Engineer: The target is an ImmA/IrrE family metallo-endopeptidase from Lysinibacillus: MNCTTHTEDFVKDLYLKIGIYQPQQLNYRTIANALGIRVFPAPYDGPSQALFAKNIPFIFLGRHLTPQQTWQDFCHELNHILQHTGNQSYMRSTWIDYQEKKANTFMYHACIPTFMLDELIVNDSSLTINELQLIFNVEYEFAEKRLTQYFNNKNMPKWNSTFL

The starting minibinder is: MTKEEFKKEIFEELEKEDLNKLFIEAYKLIMENADEIGKIKAKKFLEELFDVLAEFSEVPIEAIEKVPVSEEDKKKIKEKLEKKIDEFFEKN

A model of the two together, with the target as the first chain:
Amino acid sequence: MNCTTHTEDFVKDLYLKIGIYQPQQLNYRTIANALGIRVFPAPYDGPSQALFAKNIPFIFLGRHLTPQQTWQDFCHELNHILQHTGNQSYMRSTWIDYQEKKANTFMYHACIPTFMLDELIVNDSSLTINELQLIFNVEYEFAEKRLTQYFNNKNMPKWNSTFL
Amino acid sequence: MTKEEFKKEIFEELEKEDLNKLFIEAYKLIMENADEIGKIKAKKFLEELFDVLAEFSEVPIEAIEKVPVSEEDKKKIKEKLEKKIDEFFEKN
């Protein structure tokens, strides 16, 4: 039996709801349009950032990013949009750090969803990090870390010993 | 940046009658100076200005598309932005 995390289930439900089933459909513009997110290029050298105004979400994407970095940054900021439950202007720095941790975890799963990775690995036992990088449009080190996390999670079943 | 300098930049951009460029200019003017203003204050101020601008932008759009602003809306936007700008600089 495979167990999924809350983050994995959330990403899957989100993507299925907006009609995303395959890695080739993973495009930040498509996702932004489906969710009503307005995406702007940052007008200066600064980090990507998310904000809300009158329940309209905005994402500013940093300058001088590669397409891979842009996609990763979008997914990081997407978590801030999706998890927004209050005004961050009054939050303590500890809560802000917690939100950034959640956004980083979400980023890996939104860029490389478990349900898509499950399908690829079943169909190709020799899947490489370079192939994953190309399929999901991410940096090499990003794909390496995600794949490591994926296999580590699969190796810890919730019941009976793996000895059959 | 002074209140008068901020108003000058924002209202010059408003005269270009493209709402998306106005979102971007407001973001630049405020967030580029966030360390001096205070990051929390800067983000709150930005959200207040974006609240005004979002009232006049109901079209889902990408940042590169022009979102035209009618002369009637331009006047309303200027009045509402000026109130928010004045309030911010009075308190800070």

Analyst: Every structure and outcome here is a model's prediction, untested by experiment.

Engineer: Binder Y27 rests against target P43, Y44 and F60, while binder A63 touches target F40 and shares a backbone hydrogen bond with V39. Is Y27F with A63Y likely to strengthen binding?

Analyst: No, probably neutral, so the starting design remains the parent. F27 keeps those partners and adds target Q49. Y63 meets target F40, P41, P43 and F60, hydrogen-bonding to the P41 backbone. But the binder shifts, and its N20 and F23 leave target F40, so gains and losses may cancel.

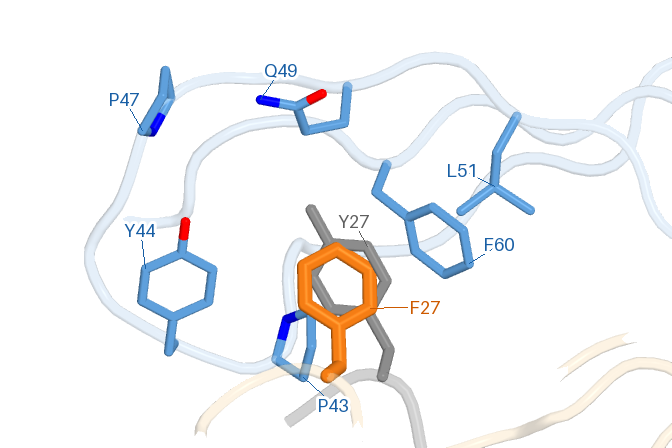
Y27F, with the old side chain gray, the new one orange, and target P43, Y44, P47, Q49, L51 and F60 blue. Here and below, any dashes link polar atoms that lie close in one sampled model; some don't hold up in repeat predictions, and the text doesn't count them.

Engineer: Binder A26 has no lasting target contact, whereas D51 touches target A53 and K54 and hydrogen-bonds to the K54 backbone. How do A26I, D51S and A63P alter recognition?

Analyst: Predicted recognition is essentially unchanged, and the parent stays. I26 remains off the interface, S51 touches only target K54, and P63 lies against target V39, F40 and P41. The lost hydrogen bonds may be dispensable, or offset by proline's contacts.

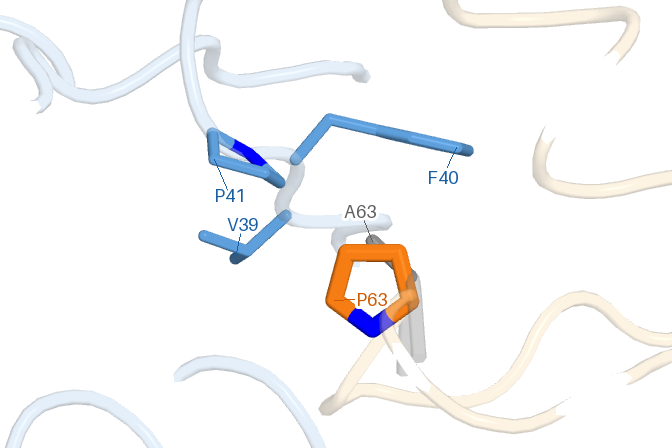
A63P beside target V39, F40 and P41.

Engineer: Binder loop residue I61 only grazes target R38. Evaluate I61E: better binder, worse binder, or equivalent?

Analyst: A better binder by prediction, and the new parent. E61 just brushes target N33 and G36, while binder E62 loses its salt bridge to target R29 and binder A63 leaves target F40. These contacts don't explain the gain, though glutamate may suit an exposed loop better than isoleucine.

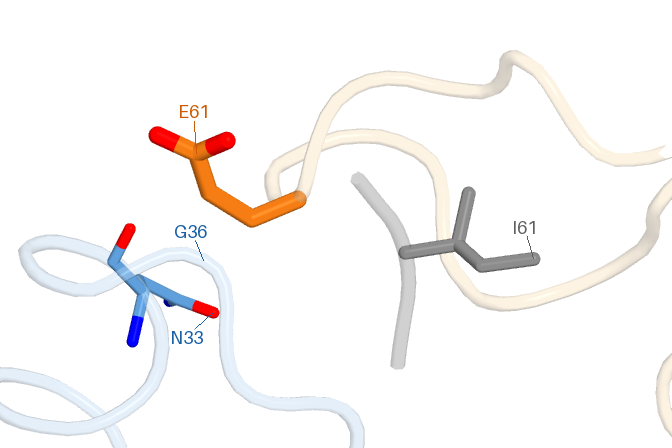
I61E near target N33 and G36, with the old binder laid onto the new pose.

Engineer: Back to binder D51, in helix 3 against target A53 and K54. Is D51F likely to strengthen binding?

Analyst: No, it probably weakens it greatly, so it is dropped. The variant cannot be placed reliably on the target. Since serine seems tolerated here, the ring's bulk is a likelier cause than the lost charge.

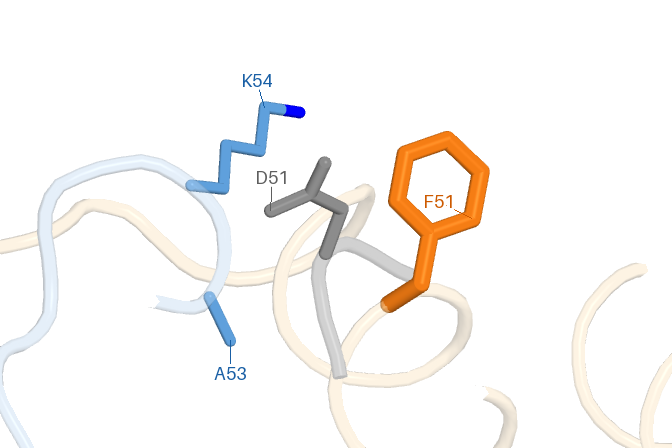
D51F beside target A53 and K54.

Engineer: In the parent's helix 2, Y27 contacts target P43, Y44, L51 and F60. Binder M31 leans on target Y44 and hydrogen-bonds to it through its own backbone. How do Y27D and M31A alter recognition?

Analyst: Recognition is predicted to worsen sharply, and the parent stays. No trustworthy bound arrangement emerges. Removing both large side chains and putting a charge against a nonpolar patch probably undermines the interface, but I can't apportion the blame.

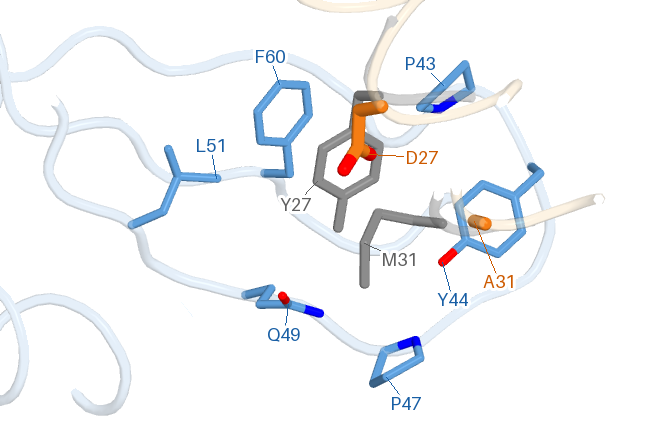
Y27D and M31A laid onto the earlier design's pose, near target P43, Y44, L51 and F60.

Engineer: Binder D51 touches target A53 and K54, binder A54 touches only K54, and binder E62 now lacks a steady partner. Evaluate D51S, A54L and E62D together: better, worse or equivalent?

Analyst: Better, as modelled, and all three enter the parent. L54 spans target A53, K54, I56 and F58, S51 keeps target K54, and D62 skims target R29. Leucine's wider nonpolar contact may outweigh the hydrogen bonds lost at binder positions 31, 43 and 51, although this variant doesn't isolate it.

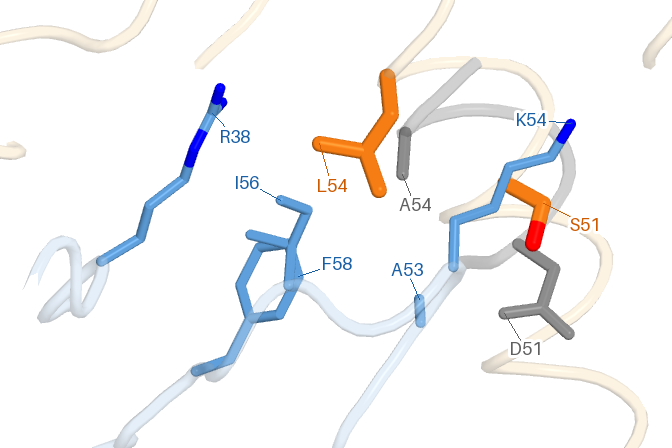
A54L and D51S with target R38, A53, K54, I56 and F58.

Engineer: Binder M31 still rests on target Y44, and binder K39, in helix 3, hardly reaches target S89. Is M31F with K39P likely to strengthen binding?

Analyst: No, it probably weakens it, and neither is kept. F31 only grazes target Y44 and Q49, P39 has no stable partner, and binder E32 leaves Y44, although binder Y27 gains hydrogen bonds. The rigid ring may fit poorly, proline may disturb the helix, or both.

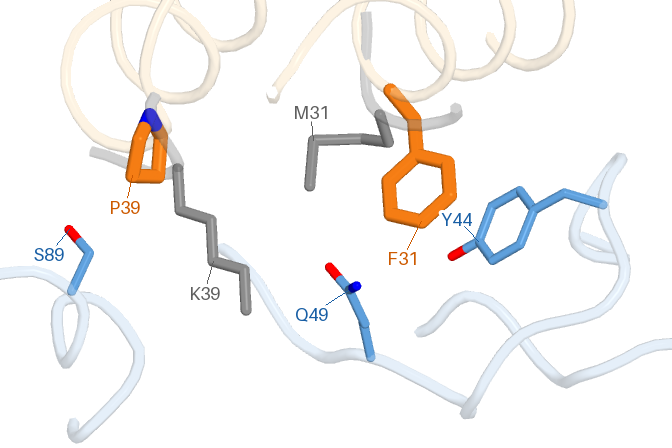
M31F and K39P with target Y44, Q49 and S89.

Engineer: Binder L54 covers target A53, K54, I56 and F58. How does the reversal L54A alter recognition?

Analyst: Predicted recognition worsens, so leucine stays. Alanine scarcely reaches target R38 and I56, and a restored hydrogen bond from binder K43 to the target A50 backbone doesn't compensate. This isolates leucine's benefit, which probably comes from covering that hydrophobic surface.

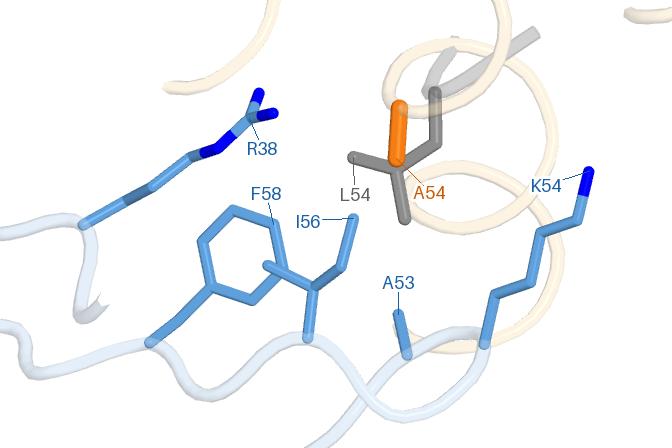
L54A with target R38, A53, K54, I56 and F58.

Engineer: Evaluate M31V alone, where the binder's methionine lies against target Y44: better, worse or equivalent?

Analyst: A worse binder in the prediction, so the parent stands. V31 makes no persistent target contact. Valine is short and branched near the backbone, so it probably lacks methionine's flexible reach.

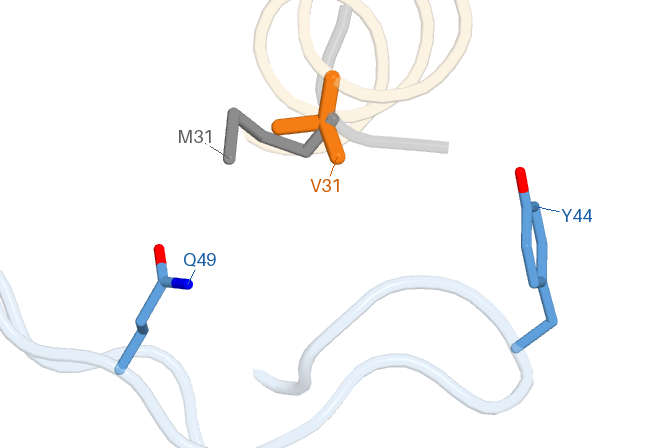
M31V near target Y44 and Q49.

Engineer: Binder K28, in helix 2, touches target P43, and the parent's A63 touches target F40. How do K28R and A63K alter recognition?

Analyst: Recognition is predicted to improve, making this the parent. R28 keeps target P43, K63 has no steady partner, and the binder's M31 backbone regains its hydrogen bond to target Y44. Helix 2 may sit more favorably, but neither mutation can be credited alone.

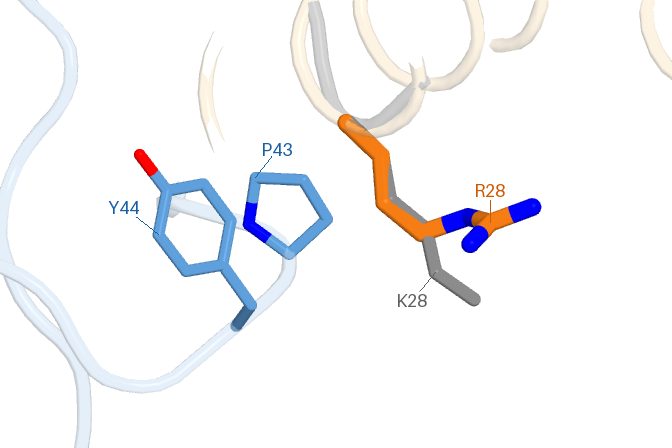
K28R beside target P43 and Y44.

Engineer: Binder I10, in helix 1, makes no regular contact with the target. Is I10L likely to strengthen binding?

Analyst: No, probably neutral, and it isn't carried forward. L10 doesn't engage the target either, so this conservative swap presumably leaves the interface alone.

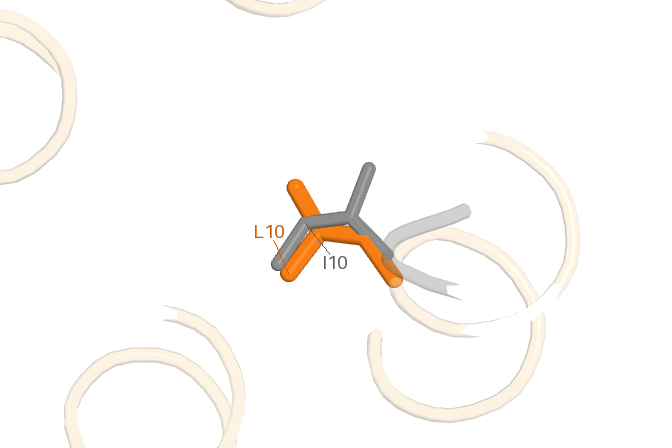
I10L, with no target residue close enough to draw.

Engineer: Binder Y27 sits against target P43, Y44, L51 and F60, while binder D62 brushes target N33. How do Y27H and D62F alter recognition?

Analyst: Modelled recognition worsens greatly, and both are dropped. H27 hydrogen-bonds to target Q49 but loses L51, and binder M31 loses its hydrogen bond to target Y44. F62 meets target R29 and V39. The smaller, more polar histidine may cover the patch poorly, though F62 could share the blame.

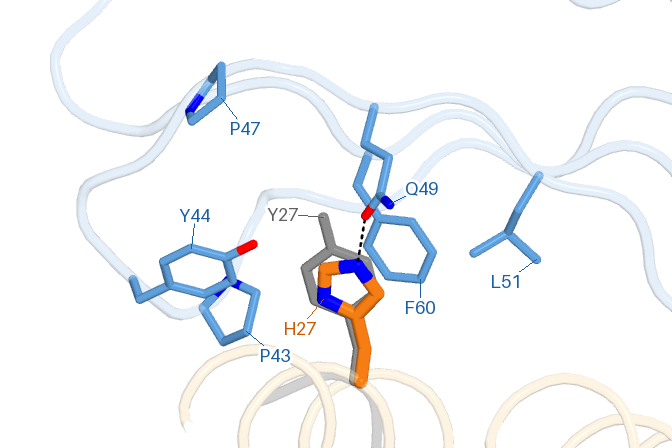
Y27H among target P43, Y44, P47, Q49, L51 and F60.

Engineer: In binder helix 3, E47 skims target L51, F52 and A53, while binder L54 covers target A53, K54, I56 and F58. Evaluate E47M with L54V: better, worse or equivalent?

Analyst: Worse, by prediction, so the parent holds. M47 makes the same faint contacts, and V54 loses target A53, though binder E55 picks up target K54. Together with L54A, this suggests that shortening position 54 is costly, but M47 may contribute.

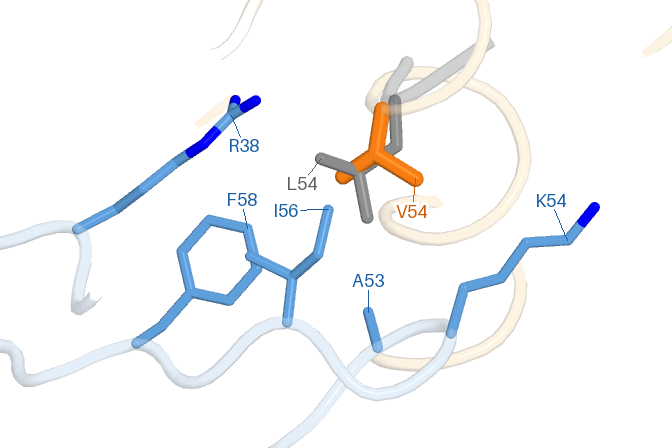
L54V with target R38, A53, K54, I56 and F58.

Engineer: Binder Y27 and M31 hold the patch around target Y44, and binder K43, in helix 3, grazes target Q49 and A50. Are Y27H, M31K and K43N likely to strengthen binding?

Analyst: No, they probably weaken it severely, and none is kept. H27 loses target Y44 and L51, and K31 merely brushes target Q49. New hydrogen bonds, from H27 to target Q49 and N43 to target S89, apparently cannot replace the packing around Y44.

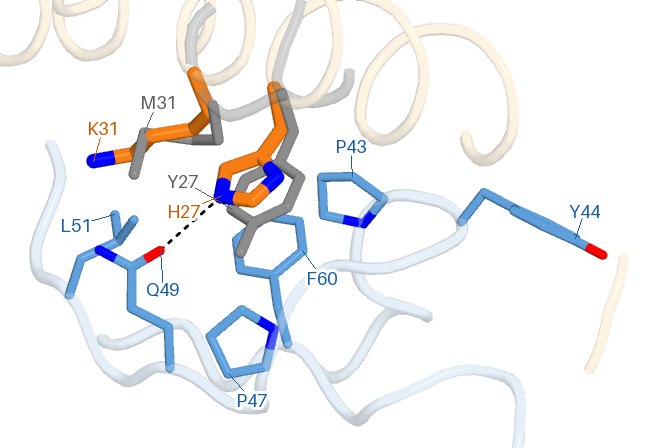
Y27H and M31K near target P43, Y44, Q49, L51 and F60.

Engineer: In this parent, M31 both touches target Y44 and makes the backbone hydrogen bond to it. How does M31V alter recognition here?

Analyst: Predicted recognition is far worse, so methionine stays. Valine does touch Y44 this time, but the hydrogen bond disappears and binder E32 leaves Y44, while binder Y27 bonds to target Q49. Contact alone seems insufficient, perhaps because the short, branched side chain changes how the helix sits.

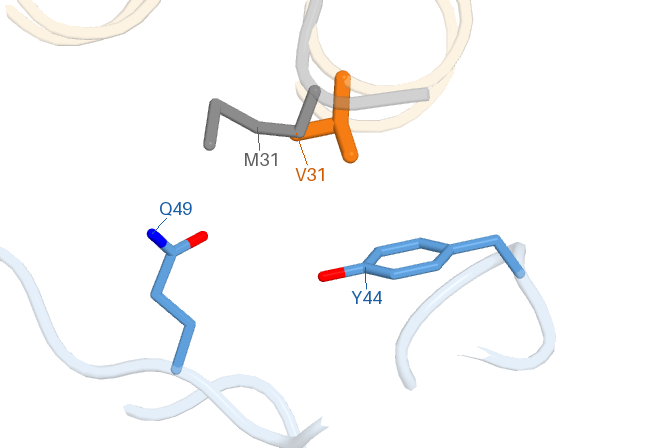
M31V beside target Y44 and Q49.

Engineer: Which design comes out best overall?

Analyst: The one carrying K28R, D51S, A54L, I61E, E62D and A63K. It is predicted to be far better than the start, with a confidently modelled interface: MTKEEFKKEIFEELEKEDLNKLFIEAYRLIMENADEIGKIKAKKFLEELFSVLLEFSEVPEDKIEKVPVSEEDKKKIKEKLEKKIDEFFEKN

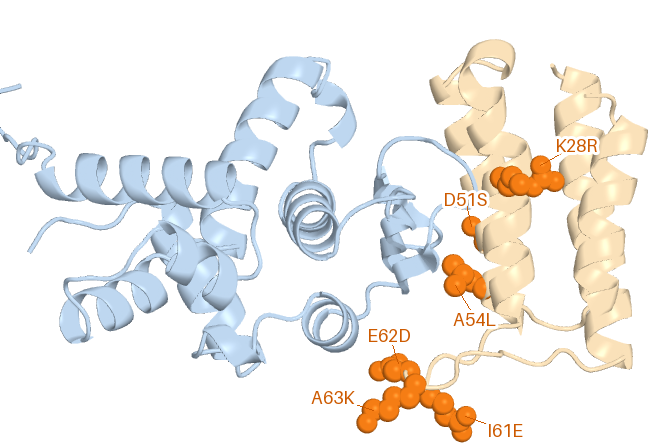
The final complex, with the target pale blue, the binder pale orange, and side chains that differ from the start as orange spheres.

Engineer: What does this target want from a binder?

Analyst: The predictions favor nonpolar coverage of its strands and its P43 and Y44 loop. On binder helix 2, that means a large aromatic at 27, tyrosine or possibly phenylalanine, and flexible methionine at 31. Binder N20, F23 and I24 cover target F40, though no variant changes them, and binder R28 and E32 flank the target loop.

On helix 3, they favor leucine at 54, against target A53, K54, I56 and F58, and a small polar residue at 51. The binder's unchanged L46 and F50 cover target L51, and its S57 hydrogen-bonds to target R38. In the binder loop, glutamate is preferred to isoleucine at 61.

They argue against phenylalanine at 51, valine at 31 and shortening 54. Histidine or aspartate at 27 and proline at 39 also look unfavorable, though only combined mutations support that. Extra hydrogen bonds don't appear to make up for lost packing.